# Editing a helical minibinder against a grass MLLE-like domain

The binder covers a largely helical surface of an MLLE-like domain-containing protein from the grasses (Poaceae). This surface combines a patch of glycine, alanine, valine and isoleucine with a C-terminal helix where charged residues lie among valines.

The target sequence, which may be a single domain of the protein, is: MSIGKMAQAMDREASNQEKARDEDPQQKLREKAVNEVRRLEFTGSEVIKAAGVFVRMPDQMGMLFALPEPLRREYIVDMLRDEAARREREVKVKVLV

The starting design, an 88-residue minibinder, is: SSEYVAEVGEEAKETLAELEEVQELVDANPGDPELIDRLLEIAVKLSSIEEDAEVLIRFDPSARELYDMASGLRVVAEALAERVKALQ

The two are predicted to dock like this:
Amino acid sequence: MSIGKMAQAMDREASNQEKARDEDPQQKLREKAVNEVRRLEFTGSEVIKAAGVFVRMPDQMGMLFALPEPLRREYIVDMLRDEAARREREVKVKVLV
Amino acid sequence: SSEYVAEVGEEAKETLAELEEVQELVDANPGDPELIDRLLEIAVKLSSIEEDAEVLIRFDPSARELYDMASGLRVVAEALAERVKALQ
Repeated sequence: MSIGKMAQAMDREASNQEKARDEDPQQKLREKAVNEVRRLEFTGSEVIKAAGVFVRMPDQMGMLFALPEPLRREYIVDMLRDEAARREREVKVKVLV
Repeated sequence: SSEYVAEVGEEAKETLAELEEVQELVDANPGDPELIDRLLEIAVKLSSIEEDAEVLIRFDPSARELYDMASGLRVVAEALAERVKALQ
């Protein structure tokens, strides 16, 4: 692929992602929620894990924004604790059973 | 997005080193009763890295290589755990 074709393909991919976000109201909410987790100064690892939860459990995003701002950090801490427990449980079943 | 990929990639490298160490321990003393617990910890880390990489693909297609590597390492860890279980 030539440089020009590569640049055009990358531009097309970025445009397709933007169009998908505009047509998927959950995607805009996910971006907003991820930015809120970043604003609350969670680590990159925690941000990634929270994003995964929001993909699988969209109602968690609605709850996050329904909470008063001072309670949001604790909500994310509890959410991530539950996520870690889920991940460990699923692996334990595979390895030990 | 490349910052997140790098962070998960560093975790993957550290976990690979742990897996290599445990593989040596299995070769030296497959009857060691602590091997399963160590392999479980490693498998949890690799599964978590795999899931994080899967999330990152949504934002940064370069994370696909990381996902594929983490998935392969998880399979190796699971196979090693099965070998250890068969020897105990």

All structures and outcomes described here are computed predictions, plausible but not verified by measurement. Each round edits the working design, meaning the best binder so far.

## Round 1: Val55Tyr and Arg58Leu

With Val55Tyr and Arg58Leu in the binder's second helix, predicted affinity falls sharply. Leu58 removes a positive charge near target Arg30, but Tyr55 loses the valine's packing against target Ile48 and Ala51, lying instead on target Gly52 and Val55. The ring may be too large for this close-packed spot.

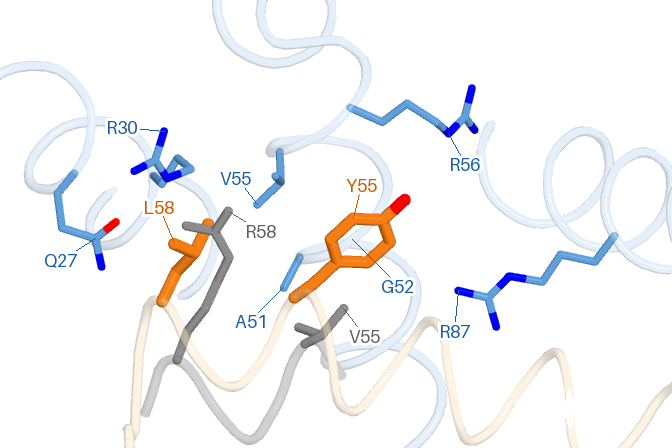
Val55Tyr and Arg58Leu near target Arg30, Ala51, Gly52 and Val55, with old side chains gray, new ones orange and target residues blue. In every panel, a dashed line is a polar contact in that particular model; the text counts only contacts that most of the models share.

## Round 2: Glu7Asp and Asp52Trp

Glu7Asp with Asp52Trp scores far below the working design. Originally, Glu7 in the first helix hydrogen-bonds to the backbone of target Ser45, and Asp52 in the second forms salt bridges with target Lys49 and Arg87. Tryptophan cannot form such bridges, but the variant's placement is too uncertain to describe new contacts.

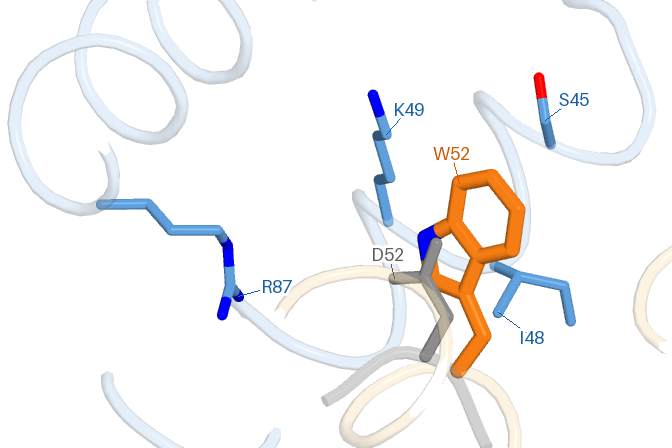
Asp52Trp with target Ile48, Lys49 and Arg87.

## Round 3: Arg58Gln and Glu78Arg

Arg58Gln and Glu78Arg leave predicted affinity about level. Gln58 still rests on target Val55, while Arg78, in the third helix, gains a hydrogen bond to the backbone of target Val95. The binder shifts and loses its bond to target Ser45, which may offset the gain.

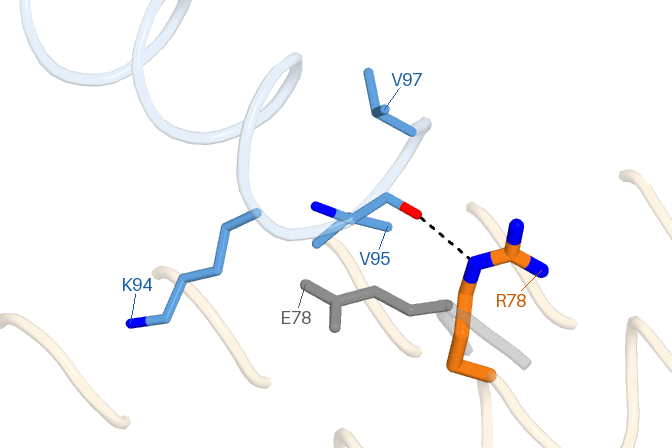
Glu78Arg with target Lys94, Val95 and Val97.

## Round 4: Ile36Tyr and Leu40Phe

The second-helix pair Ile36Tyr and Leu40Phe comes out behind in the prediction. Tyr36 takes over the contact with target Val95 from position 40, where the new ring reaches target Glu88. Binder Lys85 loses its hydrogen bond to the target backbone, a possible cost of accommodating both rings.

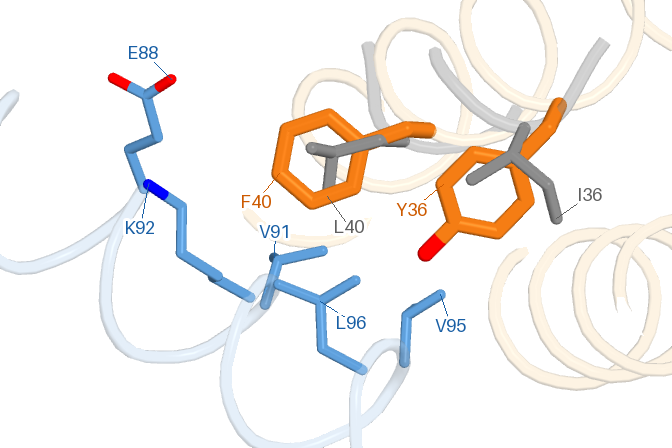
Ile36Tyr and Leu40Phe beside target Glu88, Val91, Lys92 and Val95.

## Round 5: Ile36Val and Leu56Trp

Predicted affinity falls steeply with Ile36Val and Leu56Trp. Position 36 still only grazes target Leu96, and Trp56 meets target Ile48 as the leucine does. Neighbouring binder Val55 loses touch with target Ala51, hinting at crowding, though the contacts hardly explain so large a drop.

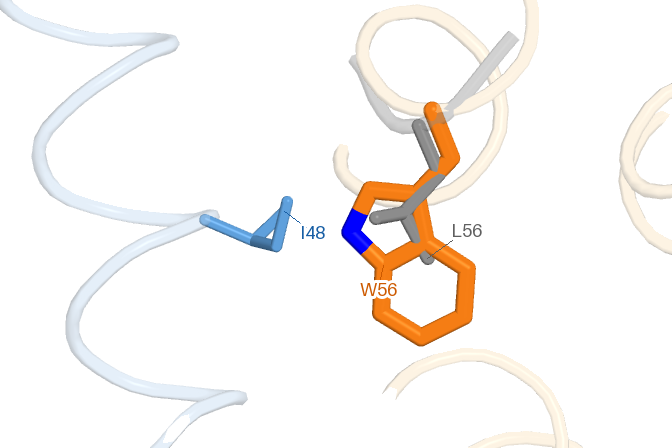
Leu56Trp beside target Ile48.

## Round 6: Tyr4Phe and Glu7Tyr

Tyr4Phe and Glu7Tyr, both in the first helix, score below the working design. Both new rings contact the target, but the hydrogen bonds from Tyr4 to target Arg38 and from Glu7 to target Ser45 disappear. Added packing apparently fails to compensate.

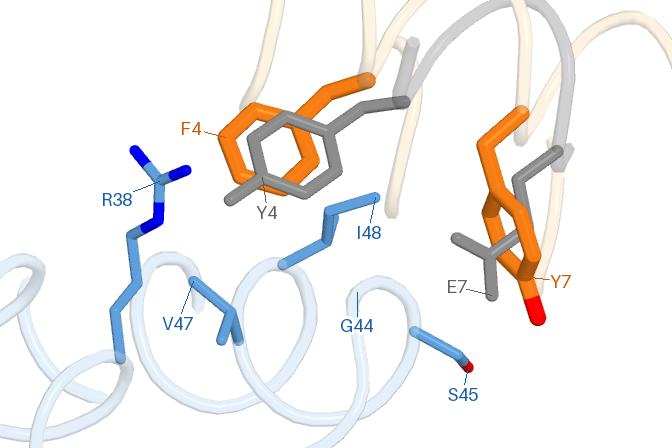
Tyr4Phe and Glu7Tyr with target Arg38, Gly44, Ser45 and Ile48.

## Round 7: Glu7Ser and Asp52Glu

Glu7Ser with Asp52Glu comes out far behind in the prediction. Ser7 makes no lasting contact, and Glu52 keeps the salt bridge to target Lys49 but not the one to Arg87. Binder Ser48 and Glu51 also lose bonds to target Arg87 and Arg86, respectively, suggesting that this network depends on side-chain length as well as charge.

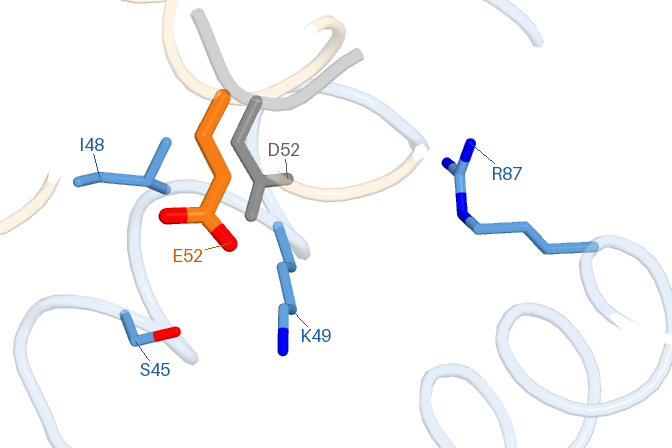
Asp52Glu with target Ile48, Lys49 and Arg87.

## Round 8: Leu40Glu and Glu78Gln

With Leu40Glu and Glu78Gln, predicted affinity falls. Leu40 lies against target Val91, Lys92 and Val95, whereas Glu40, in a shifted binder, meets only target Leu96. Position 78 remains peripheral. A carboxylate probably suits this mostly nonpolar patch poorly.

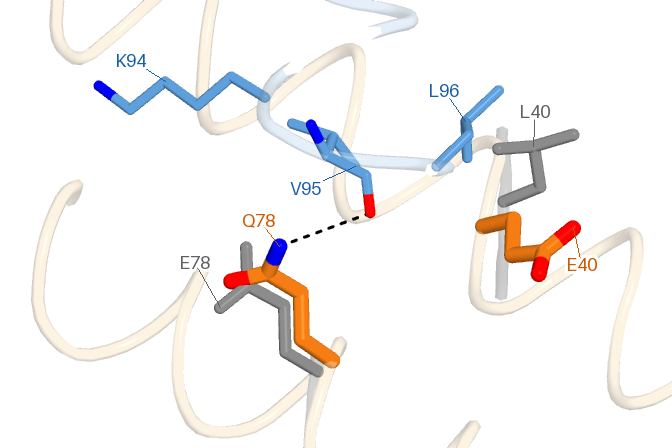
Leu40Glu and Glu78Gln near target Lys94, Val95 and Leu96, with the old binder overlaid on the new pose.

## Round 9: Leu40Ser and Glu51Gln

Leu40Ser and Glu51Gln together score far below the working design. The small serine loses target Val91. Further along the second helix, Gln51 trades salt bridges with target Arg56 and Arg86 for a hydrogen bond to Arg86. These losses seem to outweigh any relief of repulsion from target Glu83 and Glu90.

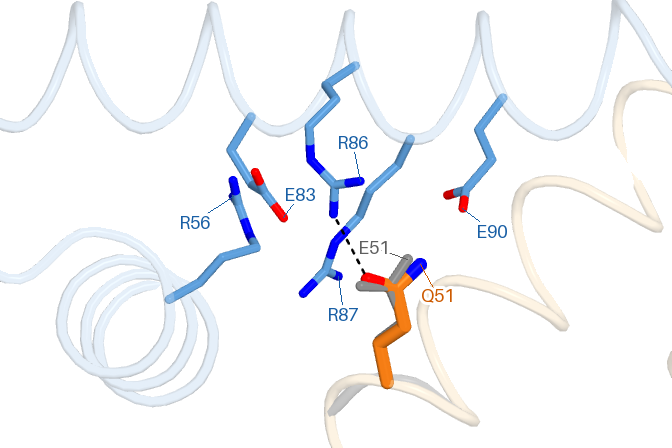
Glu51Gln among target Arg56, Glu83, Arg86, Arg87 and Glu90.

## Round 10: Ser1Met and Ser47Lys

Ser1Met and Ser47Lys put the variant behind in the prediction. Position 1 has no stable contact either way. Lys47, in the second helix, adds a salt bridge to target Glu90 and firmer contact with Val91. The binder shifts, but these seemingly favorable contacts do not explain the decline.

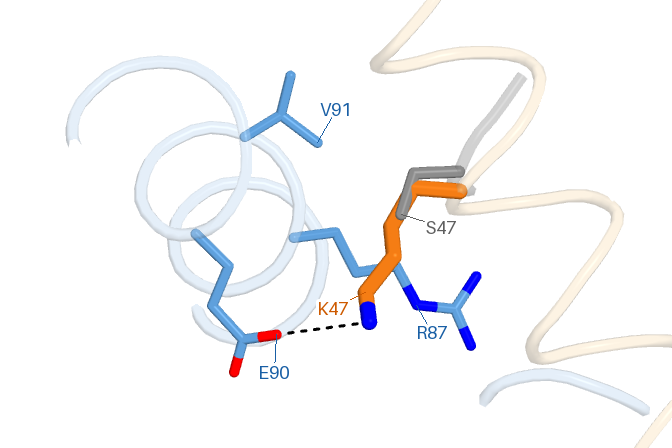
Ser47Lys with target Arg87, Glu90 and Val91.

## Round 11: Leu40Ile and Arg74Lys

Leu40Ile with Arg74Lys scores roughly even with the working design. Ile40 exchanges target Val91 for Leu96, and Lys74 keeps a third-helix positive charge near target Lys94. Both edits preserve the local chemistry, which may be why little changes.

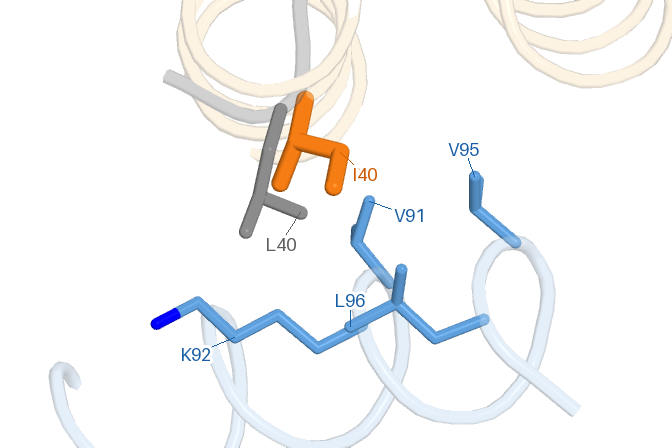
Leu40Ile with target Val91, Lys92, Val95 and Leu96.

## Round 12: Tyr4Lys and Glu51Asp

Tyr4Lys and Glu51Asp bring a large fall in predicted affinity. Lys4 lacks the tyrosine's hydrogen bond to target Arg38. The shorter Asp51 pairs with target Arg87 instead of Arg56 and Arg86, while binder Ser48 and Asp52 lose their bonds to Arg87. Keeping the charge again appears insufficient to keep the network.

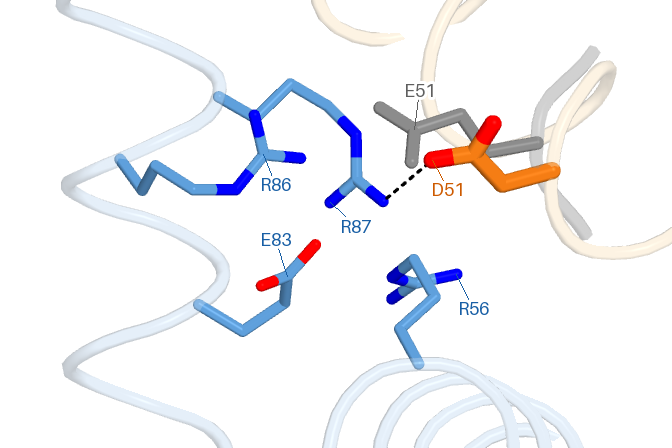
Glu51Asp among target Arg56, Glu83, Arg86 and Arg87.

## Round 13: Tyr4Ala and Leu40Phe

Predicted affinity is essentially unchanged by Tyr4Ala with Leu40Phe. Ala4 gives up target Arg38 and Gly44, retaining only Ile48. Phe40 keeps the leucine's partners and adds target Glu88 and Leu96, so a gain at one site may balance a loss at the other.

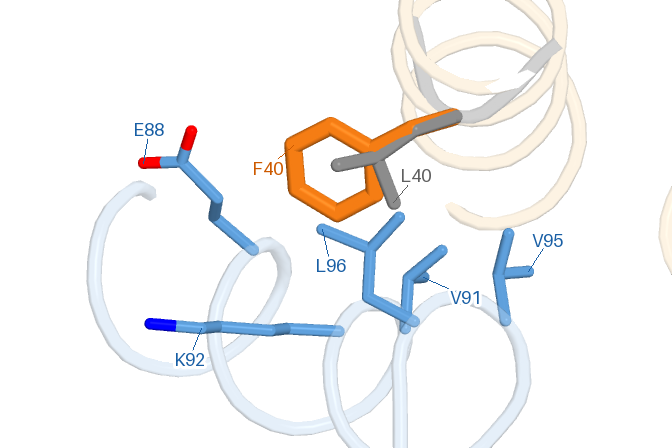
Leu40Phe with target Glu88, Val91, Lys92, Val95 and Leu96.

## Round 14: Tyr4Phe and Lys85Arg

The variant carrying Tyr4Phe and Lys85Arg scores below the working design. Arg85, late in the third helix, preserves the bond to the backbone of target Val95 and also touches Leu96. As in round 6, Phe4 loses the hydrogen bond to target Arg38, so the missing hydroxyl is a plausible, though not isolated, cause.

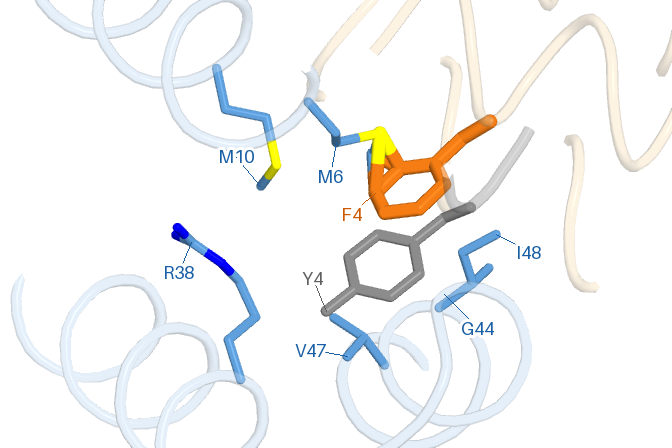
Tyr4Phe near target Met6, Arg38, Gly44 and Ile48.

## Round 15: Glu78Ser and Glu82Arg

Glu78Ser and Glu82Arg come out behind in the prediction. Both third-helix positions only brush the target, before and after. The effect may be indirect, since binder Leu40 loses target Lys92 and binder Lys85 loses its bond to target Val95.

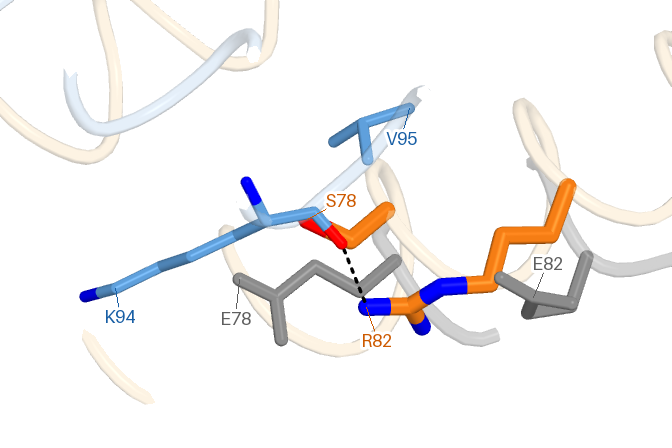
Glu78Ser and Glu82Arg near target Lys94 and Val95.

## Round 16: Leu40Phe and Arg58Val

With Leu40Phe and Arg58Val, predicted affinity rises, and both edits enter the working design. Phe40 leaves target Val91 and Lys92 to lie on Val95 and Leu96. Val58 keeps target Val55, hydrogen-bonds through its backbone to target Gln27, and removes the like charge beside target Arg30, against which binder Phe59 now packs. Neither Phe40 nor an uncharged residue 58 brings a gain in earlier pairings, so their separate contributions are unresolved.

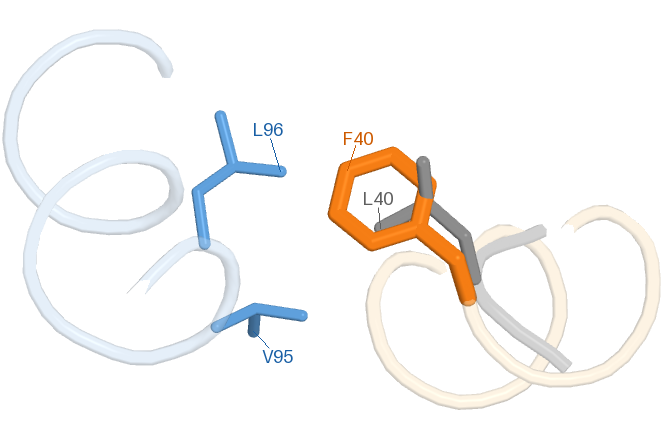
Leu40Phe beside target Val95 and Leu96, with the old binder overlaid on the new pose.

## Round 17: Val8Arg and Phe59Arg

Val8Arg and Phe59Arg score far below the new working design. Val8, in the first helix, only skims target Ile48, but Phe59, in the second, rests on target Arg30, Glu31, Val34 and Ala51. Neither arginine holds a contact, and the binder shifts. Lost aromatic packing and added positive charge near target Arg30 may both contribute.

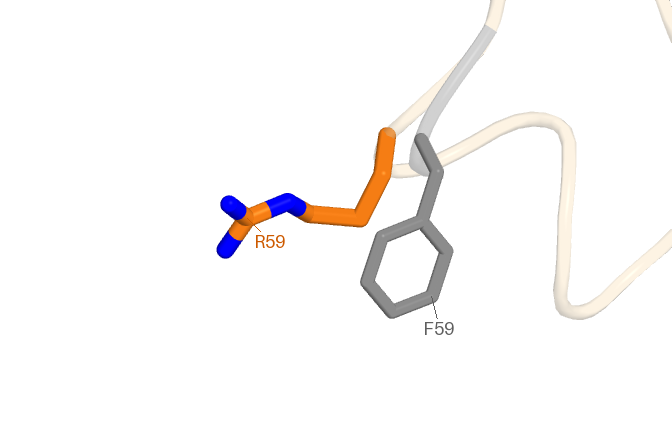
Phe59Arg with the old binder overlaid on the new pose and no target residue close enough to draw.

## Round 18: Ala77Arg and Val84Ile

Ala77Arg and Val84Ile come out ahead in the prediction and are carried forward. Neither original third-helix residue holds a target contact. The longer Ile84 reaches target Val95, and binder Phe40 gains target Glu88, Val91 and Lys92. Arg77 sits near the like charge of target Lys94, so improved packing seems the likelier explanation, although either edit could promote it.

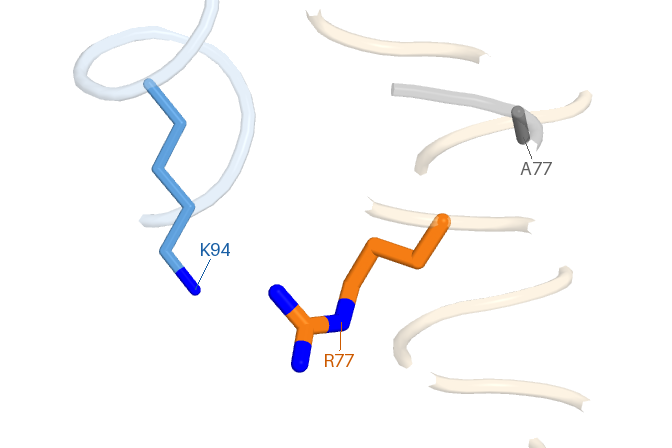
Ala77Arg near target Lys94, with the old binder overlaid on the new pose.

## Round 19: Phe59Trp and Arg77Trp

Predicted affinity falls a long way with Phe59Trp and Arg77Trp. Trp59 gains target Val55 but loses Gln27 and Glu31, while Trp77 trades the charge near target Lys94 for contact with Val95. Binder Phe40 and Val44 both lose packing on the target's C-terminal helix, suggesting that the larger rings disturb the fit.

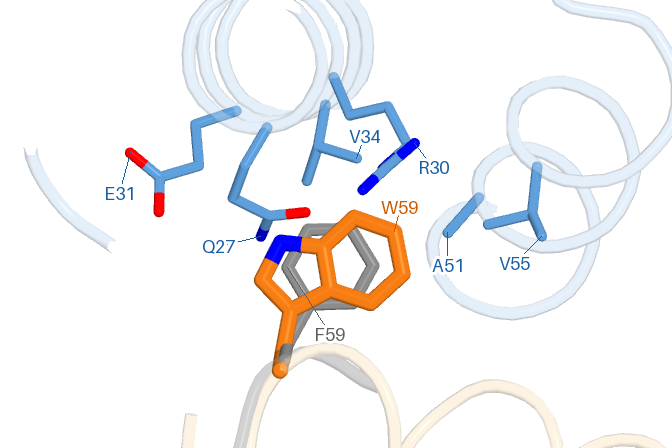
Phe59Trp among target Gln27, Arg30, Glu31, Val34, Ala51 and Val55.

## The final design

The best design overall comes from round 18. It carries Leu40Phe, Arg58Val, Ala77Arg and Val84Ile, and scores above the start with a confidently predicted interface.

Its sequence is: SSEYVAEVGEEAKETLAELEEVQELVDANPGDPELIDRLFEIAVKLSSIEEDAEVLIVFDPSARELYDMASGLRVVREALAERIKALQ

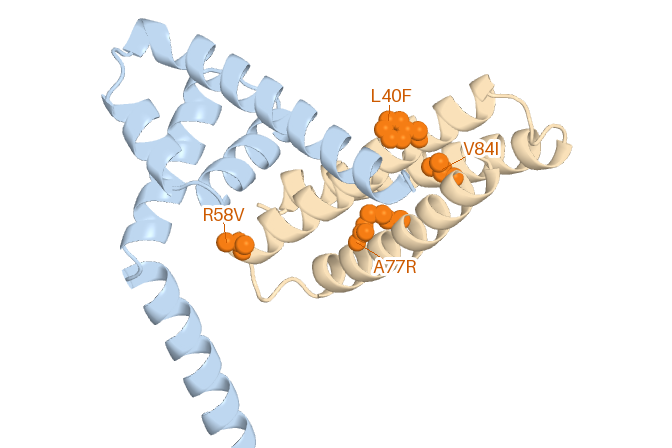
The final complex, with the target pale blue, the binder pale orange and side chains that differ from the start as orange spheres.

## What the target wants from a binder

Because edits come in pairs, preferences at single positions are inferences. The predictions favor a second helix that carries most of the interface, with Glu51 and Asp52 pairing with target Arg86, Lys49 and Arg87, supported by binder Ser48. Beside this polar core, they favor modest aliphatic side chains at binder positions 55, 56 and 58, and phenylalanine at 59.

Against the target's C-terminal helix, the favored side chains are hydrophobic, as with binder Phe40, Val44 and Ile84. In the first helix, the predictions favor keeping Tyr4 and Glu7, which hydrogen-bond to target Arg38 and Ser45.

They disfavor changing the length or charge of the binder's acids at 51 and 52, a polar residue at 40, larger rings at 55, 56 or 59, and arginine at 59. Added contacts tend not to raise predicted affinity when they come with a shift of the whole binder.